Designing a minibinder against a bacterial protein adenylyltransferase

The target was a bacterial protein adenylyltransferase, with this sequence: MTLDNKLGLTDSLDLAKAEEKISKARAKQLFEARLPDGKEAGCFATLAFIHQFLFEEIYDFAGQVRTVNLAKGNFRFAPVMYLAASLEHIDSMPQDSFEQIVEKYVEMNIAHPFREGNGRSMRLWLDHLLKEKLGQVIDWSQVDKEDYLLAMERSPIRDTEIKHVLKQALTSQINDRELYMKGIDYSYSYEGYTLYHTDDL

The starting binder was a 76-residue minibinder: MSLDEFIRQAREFLTWMLENPTGNPHSLERQFREALKVFDKFRSDNDGDDDALDRLFDKFEEVAEKLGIDPDDLLE

This is the structural model for those sequences.
Amino acid sequence: MTLDNKLGLTDSLDLAKAEEKISKARAKQLFEARLPDGKEAGCFATLAFIHQFLFEEIYDFAGQVRTVNLAKGNFRFAPVMYLAASLEHIDSMPQDSFEQIVEKYVEMNIAHPFREGNGRSMRLWLDHLLKEKLGQVIDWSQVDKEDYLLAMERSPIRDTEIKHVLKQALTSQINDRELYMKGIDYSYSYEGYTLYHTDDL
Amino acid sequence: MSLDEFIRQAREFLTWMLENPTGNPHSLERQFREALKVFDKFRSDNDGDDDALDRLFDKFEEVAEKLGIDPDDLLE
Repeated sequence: MTLDNKLGLTDSLDLAKAEEKISKARAKQLFEARLPDGKEAGCFATLAFIHQFLFEEIYDFAGQVRTVNLAKGNFRFAPVMYLAASLEHIDSMPQDSFEQIVEKYVEMNIAHPFREGNGRSMRLWLDHLLKEKLGQVIDWSQVDKEDYLLAMERSPIRDTEIKHVLKQALTSQINDRELYMKGIDYSYSYEGYTLYHTDDL
Repeated sequence: MSLDEFIRQAREFLTWMLENPTGNPHSLERQFREALKVFDKFRSDNDGDDDALDRLFDKFEEVAEKLGIDPDDLLE
């Protein structure tokens, strides 16, 4: 059973391929349009904008808070019952230091506000927040997939590993096109999407 | 969120808490306390006698007992 989608696709592999291609092309358009530059950093509204931009051609739920509960293994993300309250709290969290920004990122991951596309949209949201507050972004090509995924899995309990992993990849090359395009490819590879190179789309 | 949808979501959450023997105890306690905060606000905002909200509170008490949470925390 595949997610309902605007493309009329019923095969999950076909949907995954289309999703990767379309949303990577849209991530490229975000960079070229200098979006989300100028939007409020570190708020859910900006994350929802990014998610909608990436996925609006594919899903009606693009940019919309989910109405179903989600889990990964034994870890259940924020229940719908209090998800809205969690997002309000995250909006109020401090974001003046790298450590505070990562704490905010971890809390948004625990919230997991969308039906799908949380990781891909949140990495762009994180980069926007770092750019606006610290003049830095993550060079995702320097972030090992296994290190990142294990650190994020552990982060609801202990965030020292994810803070270390991301800090080692900080760069002041905040507007570098090649770094951004490679970064999208790495970000998508953490989710298992490896078929398309963003710069070719 | 409507009252009916809130009750449905809260029942699902509390049933999961009562039936799930796995999970990190600190994470489960955090989720319970967040749920209780929202329940208290929702109950306050929906004055009058509502049997469904009373039954939800009974489920919160049952979950608190299972988790070993101080019953005084439920009086907040």

All structures and binding effects described here were computed, not measured.

The first variant put glycine in place of Ala10 and methionine in place of both Phe13 and Gln31, a change predicted to hurt binding badly. Met31 could not keep glutamine's hydrogen bond to the backbone of target Arg76, Gly10 only grazed target Met81, and binder Glu12 lost its polar contacts. The starting design remained the parent sequence, the best so far and the basis for comparison.

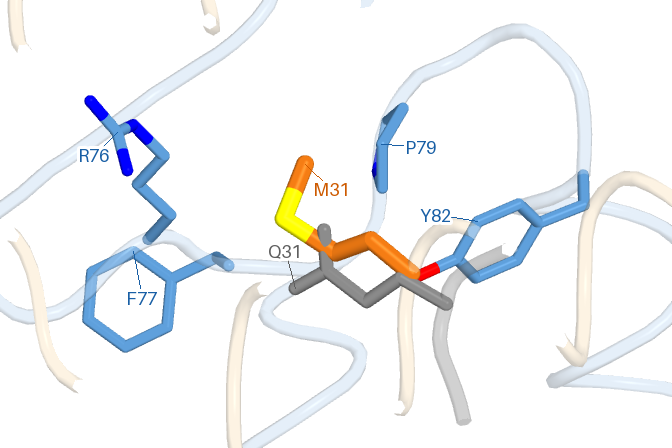
Methionine (orange, new) in place of Gln31 (gray, old), with target Arg76, Phe77, Pro79 and Tyr82 in blue. Throughout, dashed lines are the polar contacts of just the one model drawn; a bond that most other predictions lack is treated as absent in the text.

With glutamate in place of Gln9, leucine in place of Asn24 and serine in place of Asp70, the interface was predicted to bind far worse, and no reliable complex emerged. Gln9 had rested on target Val80 and Met81, a greasy patch that may tolerate a charge poorly.

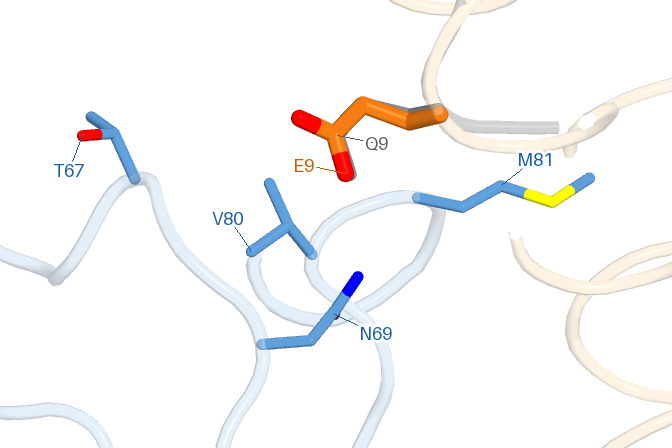
Glutamate in place of Gln9, overlaid on the parent's pose near target Thr67, Asn69, Val80 and Met81.

Aspartate in place of Trp16, with phenylalanine in place of both Thr22 and Glu34, favored binding in the model. Asp16 formed a salt bridge with target Arg76, where tryptophan had only packed, although binder Glu12 lost its own. In the loop, Phe22 lay against target Asn74 and made a backbone hydrogen bond to Arg76. On the second helix, Phe34 extended glutamate's contact with target Tyr82 to Ala85 and Ser86. Charge pairing and broader packing could both have contributed, and this became the parent sequence.

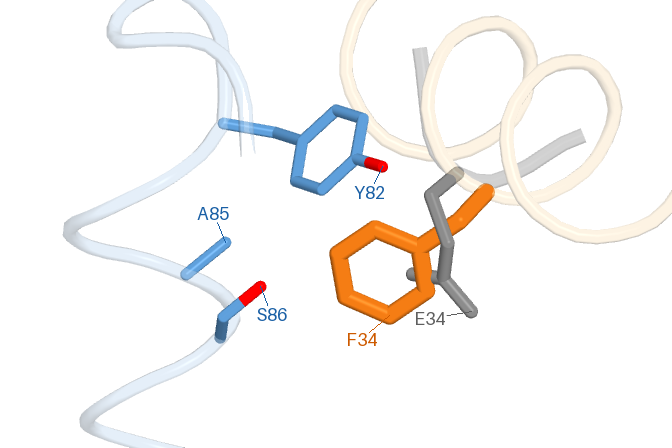
Phenylalanine in place of Glu34, beside target Tyr82, Ala85 and Ser86.

Leucine in place of both Phe13 and Phe34, with glutamate in place of Asp16, was expected to hurt binding greatly and left the binder's position uncertain. The phenylalanines had covered target Pro79 and the surface around Tyr82, which smaller, branched leucines may fit less well.

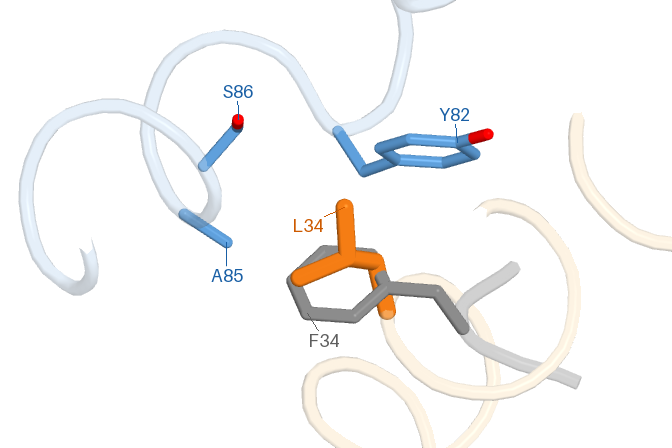
Leucine in place of Phe34, with target Tyr82, Ala85 and Ser86.

For the variant with asparagine in place of Gln9, leucine in place of Phe22 and histidine in place of Gln31, modelled binding was much worse. Asn9 no longer reached target Val80, and Leu22 only brushed Asn74 and Arg76. His31 preserved glutamine's hydrogen bonds to target Arg76 and Tyr82, making it the least likely culprit.

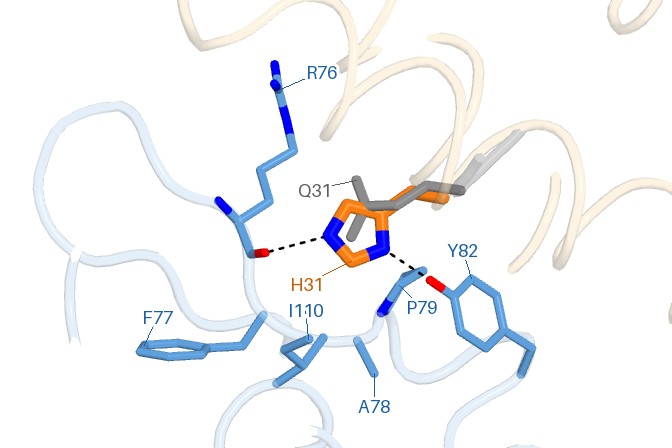
Histidine in place of Gln31, among target residues including Arg76, Pro79, Tyr82 and Ile110.

Arginine in place of Ser27, histidine in place of Gln31 and alanine in place of Val38 together favored predicted binding. Serine had hardly reached the target, whereas Arg27 formed a salt bridge with Glu107, lay against Ile110 and Pro156, and hydrogen-bonded to the Pro156 backbone. Arginine's long stem and charged tip suit such mixed surroundings. His31 hydrogen-bonded to target Tyr82 and Glu107, and little Ala38 nestled against Met81 and Tyr82.

The binder also shifted: its Gln9 left the interface, its Glu12 regained the salt bridge to target Arg76, and its Phe22 now sat on target Phe75 and Ile110. No substitution could be credited alone, and all three were carried into the new parent sequence.

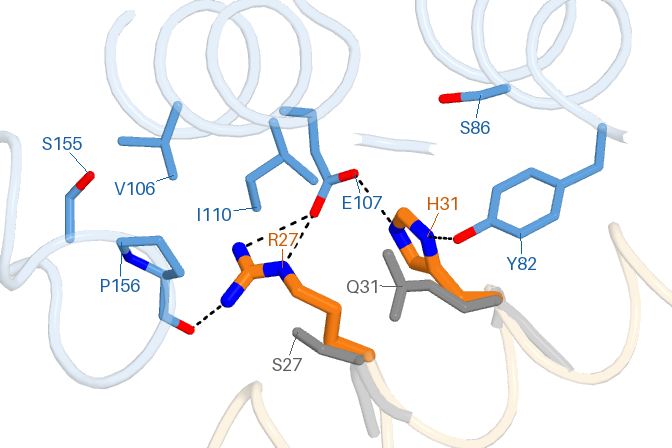
Histidine in place of Gln31 and arginine in place of Ser27, with the old binder overlaid on the new pose near target Tyr82, Glu107, Ile110 and Pro156.

Alanine in place of Pro21, glutamate in place of Asn24 and tyrosine in place of Phe57 hurt computed binding severely. These positions had little or no target contact before or after, so the contacts did not explain the loss. Proline's rigidity may have helped to shape the loop carrying Phe22.

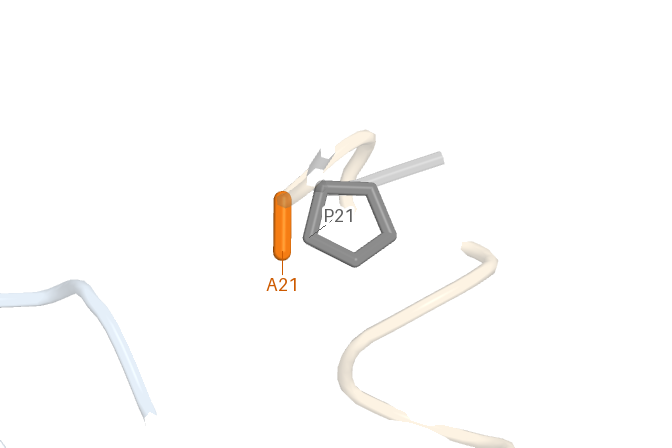
Alanine in place of Pro21, with no target residue close enough to draw.

With tryptophan in place of both Phe22 and Arg27, and histidine in place of Arg30, the interface was expected to bind far worse, and the model found no dependable pose. Both arginines had paired with target Glu107, and Arg30 had also hydrogen-bonded to target His89. Removing them probably left the glutamate without a positive partner.

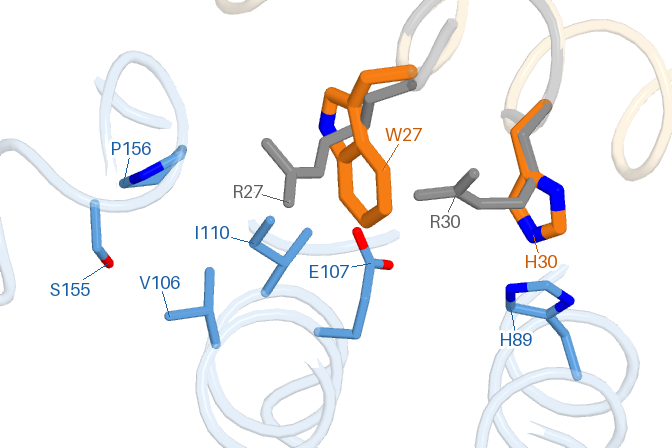
Tryptophan in place of Arg27 and histidine in place of Arg30, overlaid on the parent's pose near target His89, Glu107, Ile110 and Pro156.

Phenylalanine in place of Met1, tyrosine in place of Phe6 and alanine in place of Phe22 strongly disfavored modelled binding. Phe1 touched target Val80, and Tyr6 kept the contact with Met81. Ala22, however, lost the ring's hold on target Phe75 and Ile110, the likeliest source of the decline.

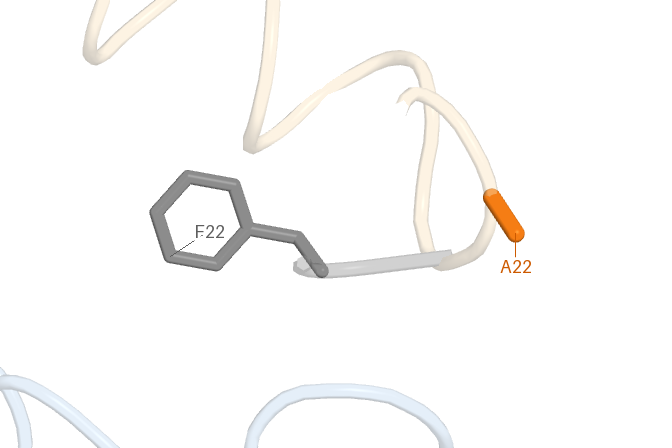
Alanine in place of Phe22, with the old binder overlaid on the new pose and no target residue close enough to draw.

Tyrosine in place of Ala10, valine in place of Pro21 and alanine in place of Phe34 were predicted to hurt binding sharply, with no trustworthy complex. Phe34 had spanned target Tyr82, Ala85, Ser86 and His89, far more surface than a methyl group can cover.

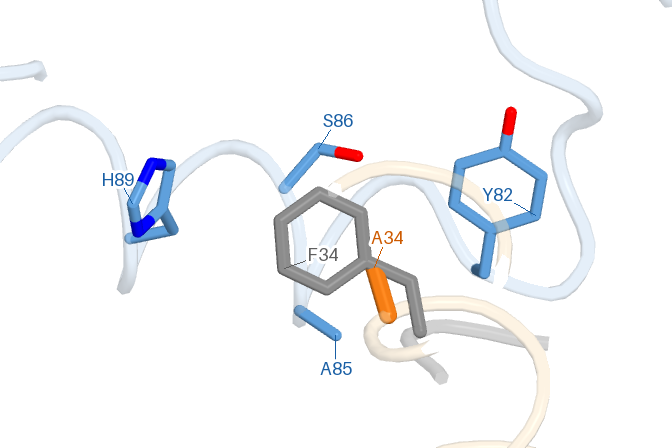
Alanine in place of Phe34, with target Tyr82, Ala85, Ser86 and His89.

For the variant with leucine in place of Ala10, tyrosine in place of Arg27 and methionine in place of Phe34, computed binding was far worse and the pose unresolved. Tyrosine could not reproduce the salt bridge to target Glu107, and flexible methionine may have been a poor stand-in for a flat ring.

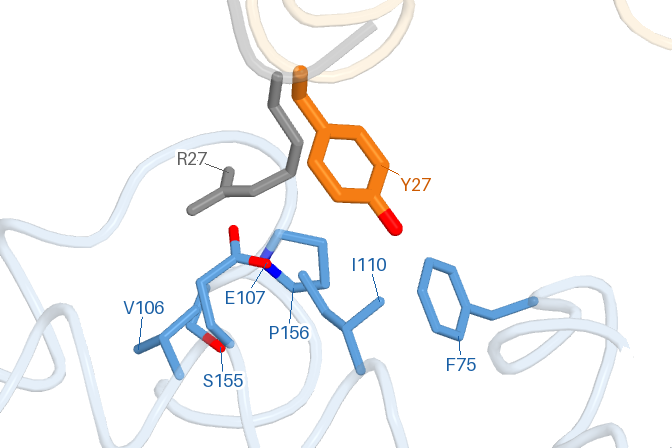
Tyrosine in place of Arg27, overlaid on the parent's pose near target Phe75, Glu107, Ile110 and Pro156.

Lysine in place of Ala10, with leucine in place of both Phe13 and Ala38, heavily disfavored predicted binding and gave no convincing placement. All three positions had been near target Met81, with Phe13 also contacting Pro79 and Tyr82. Adding charge and bulk there while removing a ring plausibly spoiled a close hydrophobic fit.

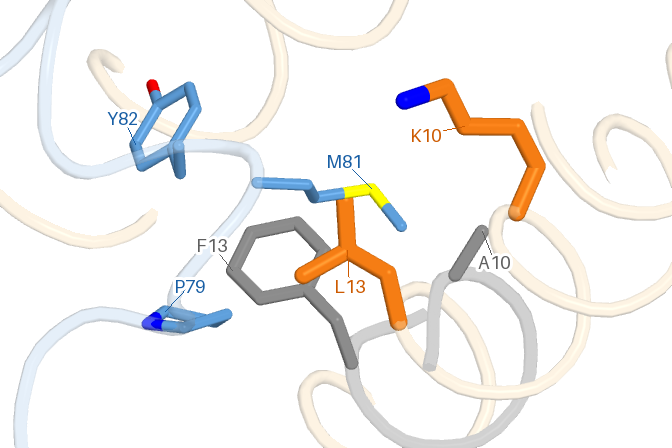
Leucine in place of Phe13 and lysine in place of Ala10, beside target Pro79, Met81 and Tyr82.

Phenylalanine in place of Ala10, with tyrosine in place of both Glu12 and Gly23, hurt binding in the model. Phe10 settled against target Met81, and Tyr23 reached Phe75, Ile110 and Pro156. Tyr12, though, offered target Arg76 a hydrogen bond where there had been a salt bridge. That trade, or losing glycine's flexibility in the loop, may have outweighed the added packing.

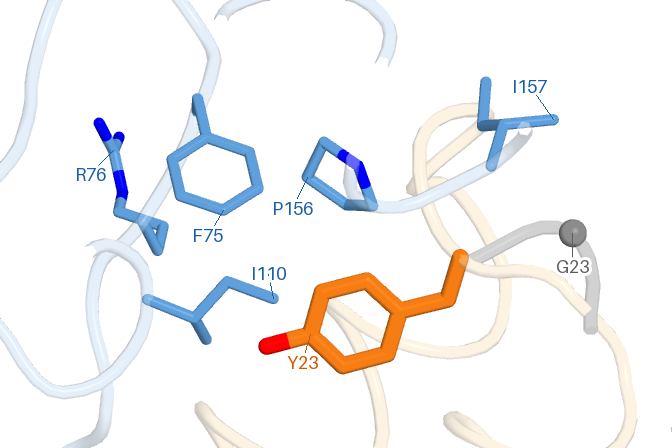
Tyrosine in place of Gly23, near target Phe75, Arg76, Ile110, Pro156 and Ile157.

With glycine in place of Ala10, glutamate in place of Asp16 and alanine in place of Pro21, the interface was predicted to bind much worse. Glu16 gained a salt bridge to target Arg76, which Asp16 had only skimmed since the shift. But binder Phe13 slipped off target Met81 and Phe22 off Phe75, perhaps because the first helix and the loop had loosened.

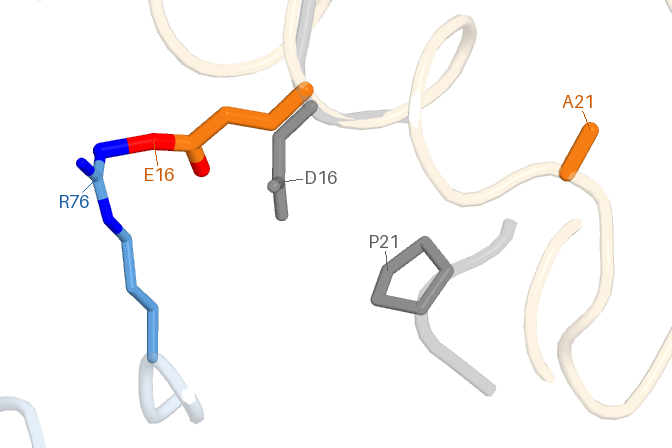
Glutamate in place of Asp16 and alanine in place of Pro21, with target Arg76.

Isoleucine in place of Met1, glutamate in place of Asp16 and serine in place of His31 disfavored computed binding by a wide margin. Glu16 again paired with target Arg76. Ser31 kept the hydrogen bond to target Tyr82 but lost the one to Glu107, presumably being too short to span both. The binder's Arg30 also lost its hydrogen bond to target His89, and its Phe22 left Phe75.

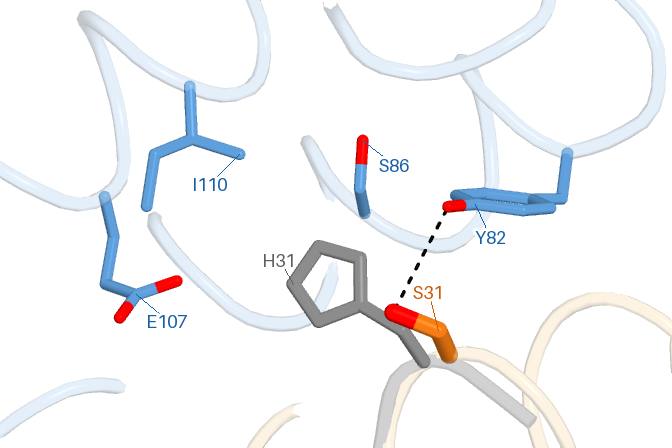
Serine in place of His31, with target Tyr82, Ser86, Glu107 and Ile110.

Alanine in place of Leu18, glutamine in place of Asn24 and lysine in place of Arg33 were expected to hurt binding. Gln24 gained a hydrogen bond to the backbone of target Ile157, while the other two positions stayed clear of the target. Binder His31 lost its bond to target Glu107 and Ala38 its contact with Tyr82, suggesting an indirect disturbance of the second helix.

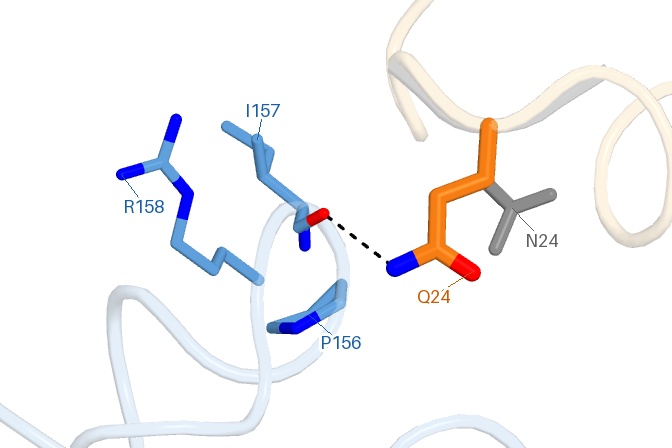
Glutamine in place of Asn24, beside target Pro156, Ile157 and Arg158.

For the variant with tyrosine in place of Glu12, histidine in place of Pro21 and threonine in place of Ala35, predicted binding was far worse, with no credible pose. Ala35 had sat against target Tyr82, where branched threonine may not fit. The variant also gave up the charge facing target Arg76 and the loop's proline.

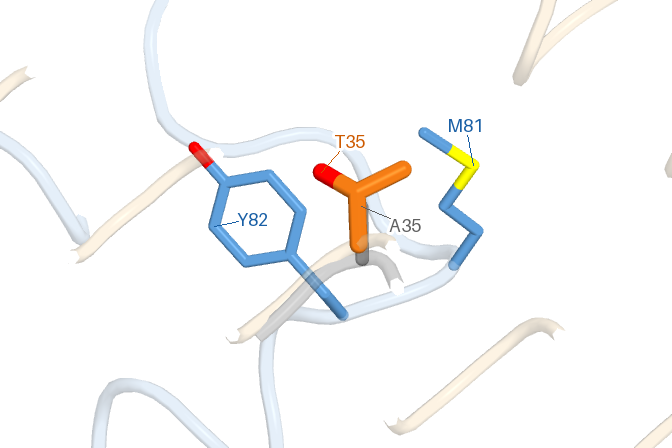
Threonine in place of Ala35, with target Met81 and Tyr82.

The best design was therefore the sixth variant, with a confidently modelled interface and far better predicted binding than the start. It carried Asp16, Phe22, Arg27, His31, Phe34 and Ala38: MSLDEFIRQAREFLTDMLENPFGNPHRLERHFRFALKAFDKFRSDNDGDDDALDRLFDKFEEVAEKLGIDPDDLLE

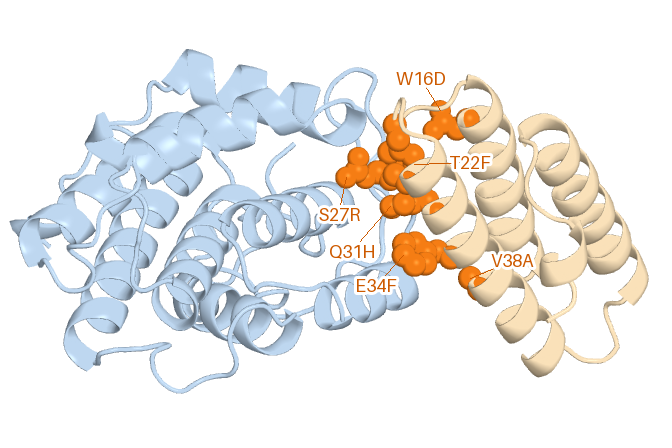
The final complex, with the target pale blue, the binder pale orange and side chains that differ from the start as orange spheres.

Because substitutions always came in groups, the lessons for single positions are inferences. The predictions favor hydrophobic cover for target Pro79, Met81 and Tyr82, supplied by the binder's Phe6 and Phe13 and by small alanines at 35 and 38. They also favor phenylalanine at binder position 34, across target Tyr82, Ala85, Ser86 and His89, and at 22, against target Phe75 and Ile110.

Around that packing, the models favor matched charges: arginines at binder positions 27 and 30 for target Glu107, a histidine at 31 linking Glu107 to Tyr82, and a glutamate at 12 for target Arg76. They argue against swapping the interface phenylalanines for non-aromatic side chains, removing those charges, enlarging the alanines at 35 and 38, or replacing the binder's Ala10 or Pro21. New contacts at the edge, including a salt bridge from Glu16, did not improve predicted binding in variants that lost these interactions.